A proline on an exposed loop is the most distinctive feature of this site: it is rigid and greasy, and it is gripped from several sides by the binder. It belongs to a DUF3293 domain-containing protein from Corallincola, and the binder is a nanobody, a single antibody domain that reaches its target mainly through three loops, CDR1, CDR2 and CDR3. All the structures and binding predictions in this document were made computationally; none of the outcomes was measured in a laboratory.

Target sequence: MSDWDLYKQTCFLMAQPLAPELSFAVITAHNPQGDKVSDTYNRLLDYRLQQDIVRLNVPYRELWGSAPDLSHREKSWAVLADKSIMLTLARAYQQNAIYWVDANQLYLTPCLLKDQSEEHIGTFSQRVIVSA

Starting nanobody: QVQLVESGGGLVQAGGSLRLSCAASGFTFPINVMHWYRQAPGKEREWVAAIIVGSGFTHYADSVKGRFTISRDNAKNTVYLQMNSLKPEDTAVYYCNVVHVPTGGELDHYWGQGTQVTVSA

Predicted complex (target, then binder):
Amino acid sequence: MSDWDLYKQTCFLMAQPLAPELSFAVITAHNPQGDKVSDTYNRLLDYRLQQDIVRLNVPYRELWGSAPDLSHREKSWAVLADKSIMLTLARAYQQNAIYWVDANQLYLTPCLLKDQSEEHIGTFSQRVIVSA
Amino acid sequence: QVQLVESGGGLVQAGGSLRLSCAASGFTFPINVMHWYRQAPGKEREWVAAIIVGSGFTHYADSVKGRFTISRDNAKNTVYLQMNSLKPEDTAVYYCNVVHVPTGGELDHYWGQGTQVTVSA
């Protein structure tokens, strides 16, 4: 199974749902180029990413991406910024892809995976698991 | 007290079908995701299928796609696994798993005792 195929299976764990009309990216700093690194290093990358997001001066929320088996979680951010800005940021963190959400429609958008094209993969809200 | 009770296992010939059920009771908190797992003798437990409570969105392991269907009765805390076109390699103890996702802290997984599925050649 390719990394692209795995990314299409992602669920999103978040404390509160987002309004269905919003547009935003979901981005992580974890595991650059899809290569597993230590938890300590991933926490450092996440801290740096958060600081870069703060400098954008846009609304953002934390969330976690997970495979459907919920065996692990990757810290991520929903960021209400232009897609081009978010792709630039994702390249700086060597990410294979980001998620783009446009009025509840969910897209998988390649970043370093240049042999892939943006793919509509369903609705964002269907994949959301709201924590209680 | 929290209980998960699987049922519907048994012996079936290859090509046959079985429907597993898992009744969940005793939960005082929301159930967010329900899963089926399986474990064959001498192998590690493997994830089979998931359903997100609320949206009803489903996910499947590649080995069962197109043959197995996970579903949930909206009126009950019961999850089902419809298993069609069964193969000998589907022989395993099948476990129900429910997950609570708290607003903070770690995910809470709860497991049933399992039900045996045996598929003869």

Residues are numbered sequentially along each chain, not by an antibody scheme. The proline is the target's Pro68, and in the starting model the binder's His35, Trp47, Ala50 and His59 all met it. Beside it ran a target strand, including Arg127, Ile129 and Val130, covered by CDR1 and CDR2. CDR3 lay along the chain's end, where the backbones of the binder's Val101 and Thr103 paired with that of the target's Ala132. Each round below changed the running best, the highest-ranked design up to that point.

## Round 1: His109Gln

The first mutation was His109Gln, near the end of CDR3. It was disfavored by the calculation, so the starting design remained the running best. His109 had made only slight contact with the target's Asp69 and Leu70. The model could not place the glutamine variant reliably, and such a thin contact does not explain the drop.

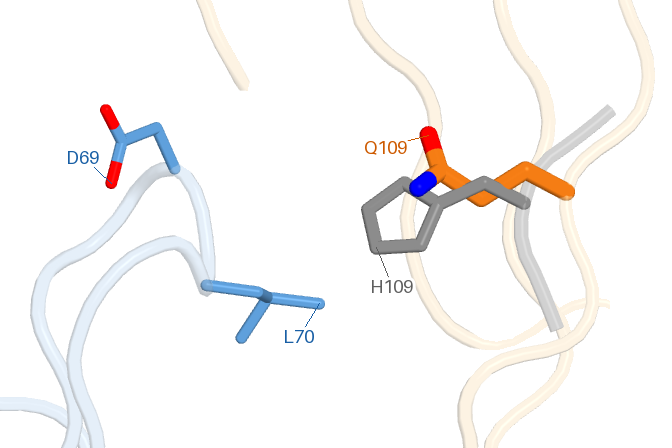
Close-up of His109Gln near the target's Asp69 and Leu70, with the old side chain in gray, the new one in orange and the target's residues in blue. Only one of the repeated predictions is pictured each time, with dashes for its possible hydrogen bonds; the text follows the consensus of the predictions, so the two can differ.

## Round 2: Ile52Asn

Ile52Asn altered the middle of CDR2. Predicted affinity fell, and the mutation was not kept. Ile52 had rested against the target's Arg127 and Ile129. Asparagine is polar and probably made a poorer partner for that greasy surface, though the variant's pose was too uncertain to show what replaced the contact.

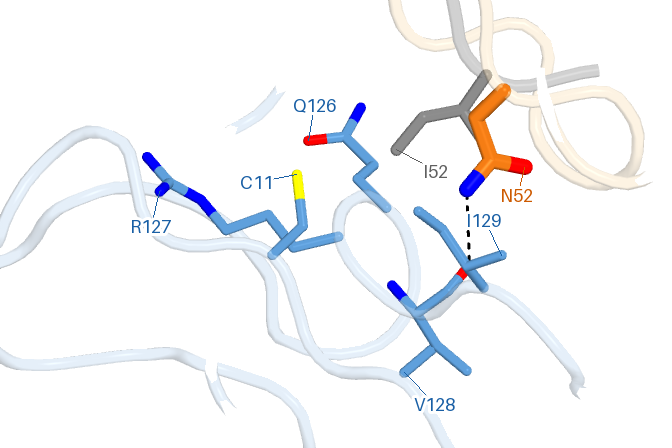
Close-up of Ile52Asn, with the target's Cys11, Gln126, Arg127, Val128 and Ile129.

## Round 3: Asn32Tyr

In CDR1, the mutation was Asn32Tyr. It ranked far lower than the running best, which stayed unchanged. Asn32 had touched the target's Ile129 while its side chain hydrogen-bonded to the backbone of Val130. Tyrosine is much larger, and a likely reason for the fall is that it could not fit where asparagine had. The model offered no dependable pose to test that idea.

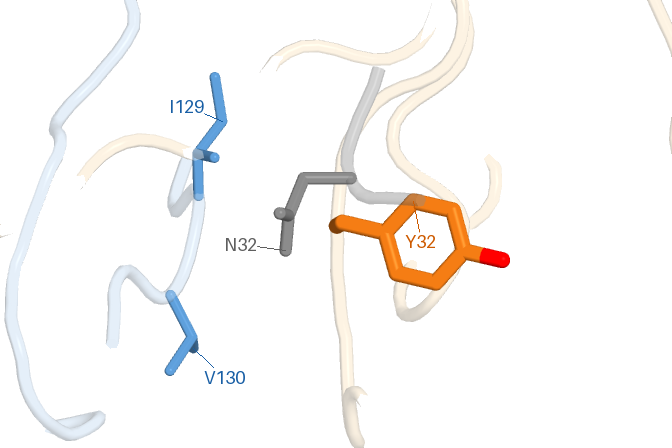
Close-up of Asn32Tyr beside the target's Ile129 and Val130.

## Round 4: Leu107Gln

Leu107Gln replaced a greasy CDR3 side chain with a polar one. The calculation favored it, and it became the new running best. Leu107 had packed against the target's Leu13, Leu70 and Arg73. Gln107 kept only the contact with Leu70 but added a side-chain hydrogen bond to that residue's backbone, an interaction leucine cannot make and a plausible source of the gain. It came even though Val101 lost its contact with Ile129.

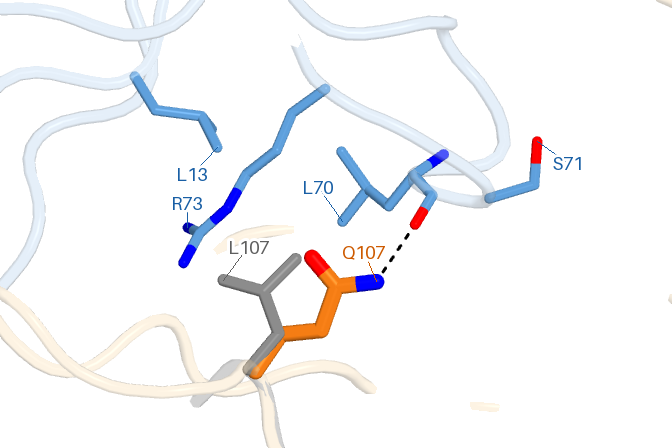
Close-up of Leu107Gln, with the target's Leu13, Leu70, Ser71 and Arg73.

## Round 5: Gly104Gln

The next mutation, Gly104Gln, gave a side chain to a CDR3 position that had none. Predicted affinity rose, and the mutation was carried forward. Neither Gly104 nor Gln104 made a steady contact with the target. Nearby, Val101 regained its packing on Ile129, while Thr103 lost hydrogen bonds to Ser131 and its packing on Ala132. These mixed changes do not clearly account for the improvement.

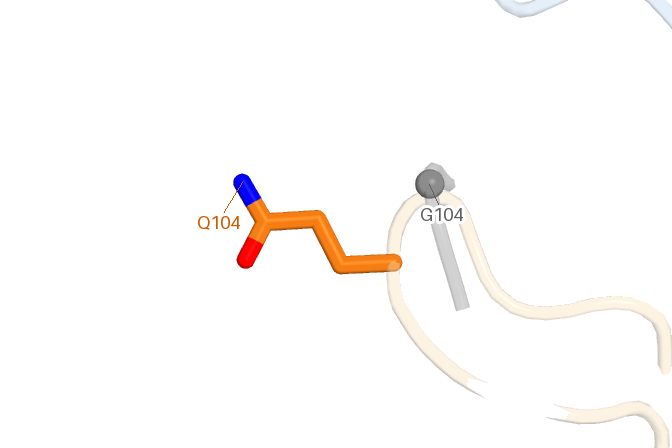
Close-up of Gly104Gln, where no target residue is close enough to be drawn.

## Round 6: Thr103Tyr

Thr103Tyr came next, again in CDR3. It ranked lower than the running best and was dropped. Thr103 had paired with the target's Ala132 backbone to backbone. Tyr103 kept that bond and spread over Met14, Ala15, Glu62, Leu63, Trp64 and Ser131, with a side-chain hydrogen bond to the backbone of Glu62. However, Val101 lost its own backbone bond to Ala132, and His59 lost a hydrogen bond to Gln9. The bulk of tyrosine may have disturbed these neighbors, at a cost the new contacts did not repay.

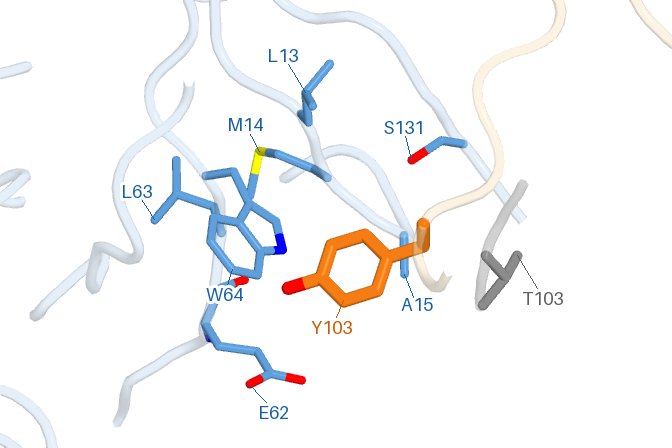
Close-up of Thr103Tyr, with the target's Leu13, Met14, Ala15, Glu62, Leu63, Trp64 and Ser131.

## Round 7: Gly54Arg

Gly54Arg placed a long, charged side chain at the tip of CDR2. The variant ranked higher and became the running best. Gly54 had made no steady contact; Arg54 packed on the target's Val130. Arginine's length probably let it cover a surface that glycine could not reach. The gain held although His59 lost its hydrogen bond to Gln9.

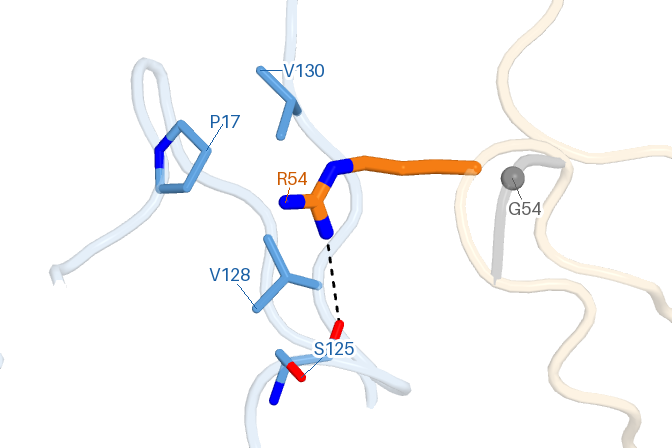
Close-up of Gly54Arg, with the target's Pro17, Ser125, Val128 and Val130.

## Round 8: Val101Thr

With Val101Thr, a CDR3 valine gave way to a polar residue of similar size. Predicted affinity fell sharply, and the running best was left as it was. Val101 had packed on the target's Ile129 and Ser131 and paired with Ala132 through its backbone. Thr101 touched Leu70 instead, and its backbone bonded to Ser131. The backbone of Pro102 gained a bond to Arg73, but His35 lost its bond to the backbone of Pro68. Losing both the greasy contact and the backbone pairing is the likeliest reason for the drop.

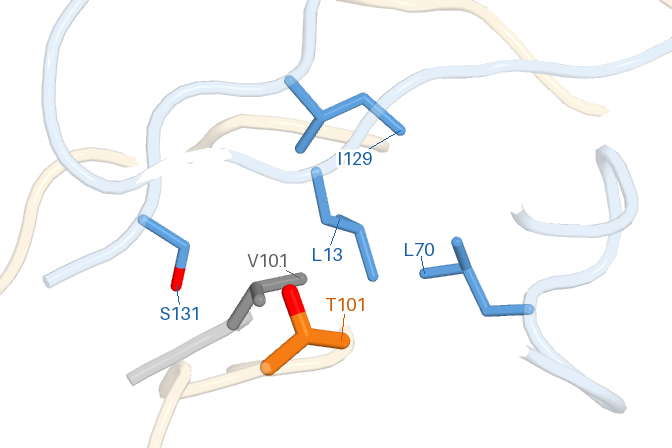
Close-up of Val101Thr, with the target's Leu13, Leu70, Ile129 and Ser131.

## Round 9: Pro30Phe

Pro30Phe put a large aromatic ring at the start of CDR1. It ranked level with the running best, so it was not carried forward. Pro30 had only grazed the target's Ala132, and Phe30 found no steady contact at all. With so little touching the target before or after, a neutral result is unsurprising.

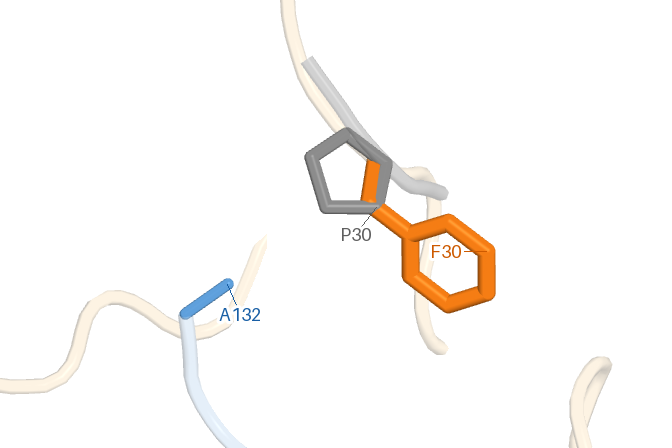
Close-up of Pro30Phe near the target's Ala132.

## Round 10: Phe57Thr

Phe57Thr shrank an aromatic side chain in CDR2. The calculation barely separated it from the running best, which was retained. Phe57 had packed on the target's Gln126 and Arg127; Thr57 instead formed a side-chain hydrogen bond to the backbone of Gln126. Elsewhere, Val101 touched Leu13, the backbone of Gly105 bonded to Arg73, and His109 bonded to the backbone of Leu70, while Gln107 lost its packing on Leu70. The gains and losses appear to have balanced.

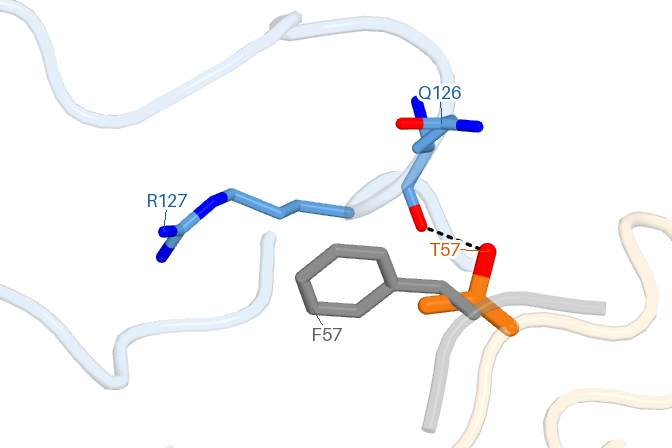
Close-up of Phe57Thr, with the target's Gln126 and Arg127.

## Round 11: Gly105Thr

The mutation Gly105Thr added a small side chain to CDR3. It was favored by the calculation and became the running best. Gly105 had made no steady contact, whereas Thr105 packed on the target's Trp64 and its backbone bonded to Arg73. Beside it, Gln104 now hydrogen-bonded to the backbone of Leu13 and packed on Met14 and Ala15. Thr103 lost its backbone bond to Ala132. The wider contact probably outweighed that loss.

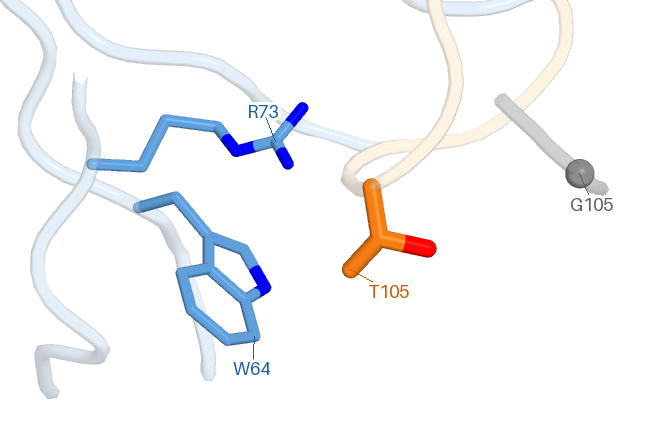
Close-up of Gly105Thr, with the old binder laid onto the new pose, near the target's Trp64 and Arg73.

## Round 12: Thr105Tyr

Thr105Tyr enlarged the same position. Predicted affinity was essentially unchanged, and Thr105 stayed. Tyr105 kept the contact with the target's Trp64 and the backbone bond to Arg73, and added packing and a hydrogen bond to Glu62. Meanwhile Gln104 exchanged some contacts for others around Leu13, Ala15 and Glu62, and Gln107 lost a hydrogen bond to Arg73. What the larger side chain gained may have been offset by that loss.

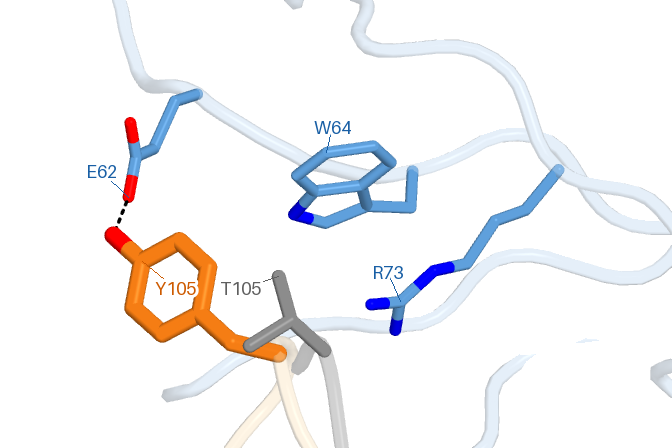
Close-up of Thr105Tyr, with the target's Glu62, Trp64 and Arg73.

## Round 13: Phe57Met

Phe57Met returned to CDR2, replacing the ring with a flexible, greasy chain. It ranked about the same as the running best and was not adopted. Both side chains packed on the target's Gln126 and Arg127. Methionine, also nonpolar and fairly large, seems to have filled much the same role.

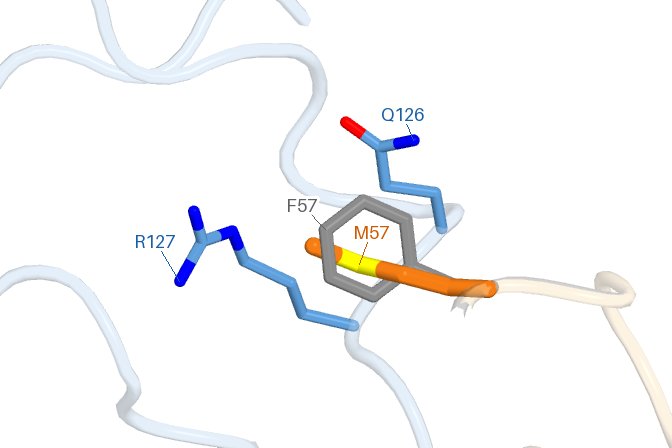
Close-up of Phe57Met, with the target's Gln126 and Arg127.

## Round 14: Ala50Ile

Ala50Ile enlarged a small greasy side chain at the start of CDR2. Predicted affinity rose, making this the new running best. Ala50 had only brushed the target's Pro68, while Ile50 packed firmly on it. The larger nonpolar surface is a natural match for proline and probably explains the gain, which came despite Gln107 losing a hydrogen bond to Arg73.

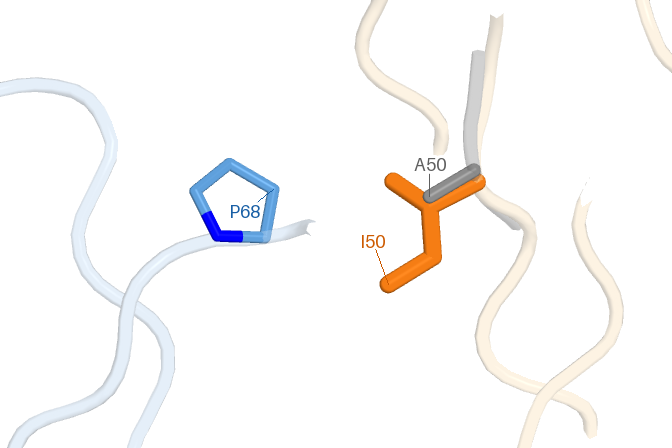
Close-up of Ala50Ile against the target's Pro68.

## Round 15: Ile52Tyr

Ile52Tyr placed an aromatic residue where asparagine had been tried earlier. It was strongly disfavored by the calculation, and Ile52 stayed. The isoleucine had packed on the target's Arg127 and Ile129, but the tyrosine variant had no trustworthy pose. Tyrosine is larger and carries a polar group, so the result fits a position that prefers a compact, nonpolar side chain.

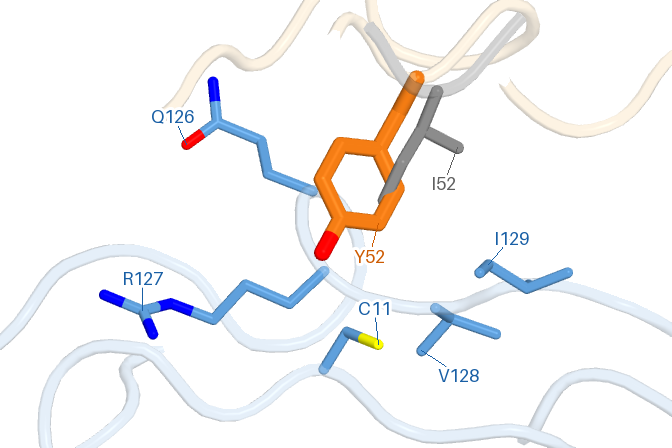
Close-up of Ile52Tyr, with the target's Cys11, Gln126, Arg127, Val128 and Ile129.

## Round 16: Val101Pro

Val101Pro revisited the CDR3 position where threonine had been tried. It ranked far below the running best and was rejected. Val101's packing on the target's Ile129 and Ser131 and its backbone bond to Ala132 all disappeared, leaving Pro101 without steady contact. Gln104 also let go of Leu13, Met14 and Ala15, though its backbone bonded to Arg73. Proline's ring restricts the backbone, which may have prevented the pairing.

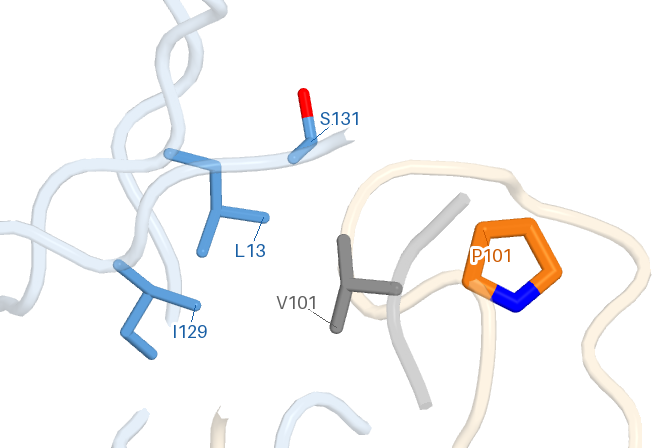
Close-up of Val101Pro, with the target's Leu13, Ile129 and Ser131.

## Round 17: Val33Glu

Val33Glu introduced a negative charge in CDR1. Predicted affinity dropped steeply, and the running best did not change. Val33 had packed on the target's Ile129. A charged side chain is a poor match for that greasy neighbor, which probably contributed to the fall, although the model gave no reliable position for Glu33.

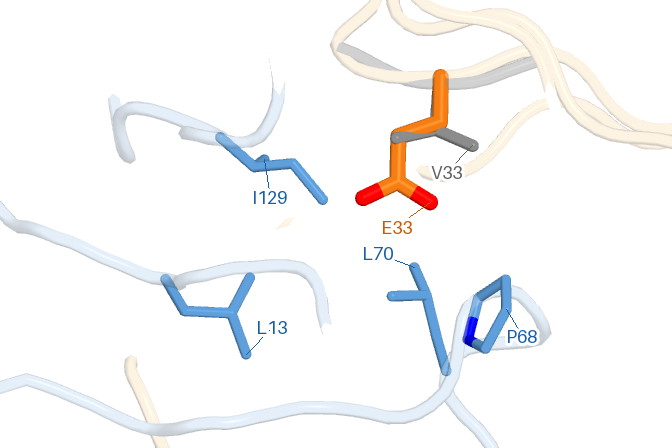
Close-up of Val33Glu, with the variant laid onto the earlier design's pose, near the target's Leu13, Pro68, Leu70 and Ile129.

## Round 18: Ser55Arg

Ser55Arg set a second arginine beside Arg54 in CDR2. The variant ranked lower, and Ser55 was kept. Ser55 had packed on the target's Gln126 and hydrogen-bonded to its backbone; Arg55 kept the packing but bonded to the backbone of Val128 instead. Phe57 reached Cys11, His59 bonded to Gln9, and the backbone of Gln104 bonded to Arg73. Against this, Arg54 lost Val130, His35 lost Leu70, and the backbone of Thr105 lost Arg73. The larger side chain may have crowded out Arg54.

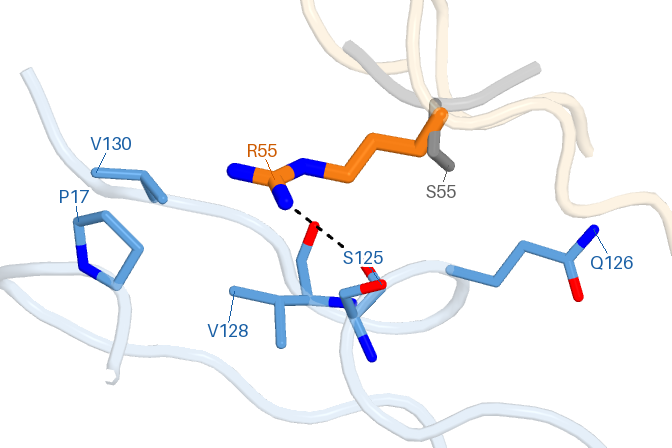
Close-up of Ser55Arg, with the target's Pro17, Ser125, Gln126, Val128 and Val130.

## The final design

The overall best was the design from the Ala50Ile round, which combined Ala50Ile, Gly54Arg, Gly104Gln, Gly105Thr and Leu107Gln. It was predicted to bind far better than the starting nanobody, with a confidently modelled interface.

Final sequence: QVQLVESGGGLVQAGGSLRLSCAASGFTFPINVMHWYRQAPGKEREWVAIIIVRSGFTHYADSVKGRFTISRDNAKNTVYLQMNSLKPEDTAVYYCNVVHVPTQTEQDHYWGQGTQVTVSA

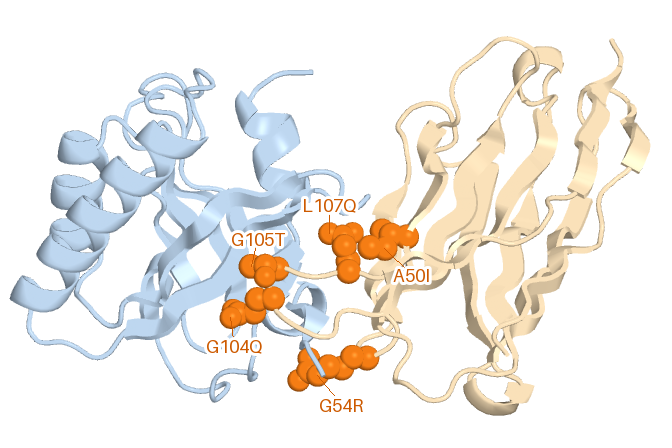
The whole final complex, with the target in pale blue, the binder in pale orange and the side chains that differ from the start as orange spheres.

## What this target wants from a binder

The predictions favor a compact, greasy core facing the target's Ile129. Val33, Ile52 and Val101 all pack there: a negative charge at 33, asparagine or tyrosine at 52, and threonine or proline at 101 were all disfavored. Position 101 also appears to need its backbone bond to Ala132, which both replacements lost. Asn32 belongs to the same region, where its modest size and its bond to Val130's backbone seem to suit the site better than a bulky tyrosine.

At Pro68, more nonpolar surface helped, as Ile50 showed, alongside His35, Trp47 and His59. At the tip of CDR2, a long side chain was favored at 54 but not at 55, where small, polar Ser55 bonds to the backbone of Gln126. Position 57 tolerated phenylalanine, methionine and threonine alike.

In CDR3, polar side chains did well around the target's Leu13, Leu70 and Trp64. Gln107 bonds to Leu70's backbone, and Thr105 packs on Trp64, with tyrosine there predicted to be no better. Gln104 was favored before it showed any steady contact, so its benefit remains partly unexplained. Tyrosine at 103 warns that new contacts do not guarantee a gain if they disturb the backbone pairing nearby. The preference for His109 over glutamine is also unexplained, and Pro30, at the edge, appears to matter little.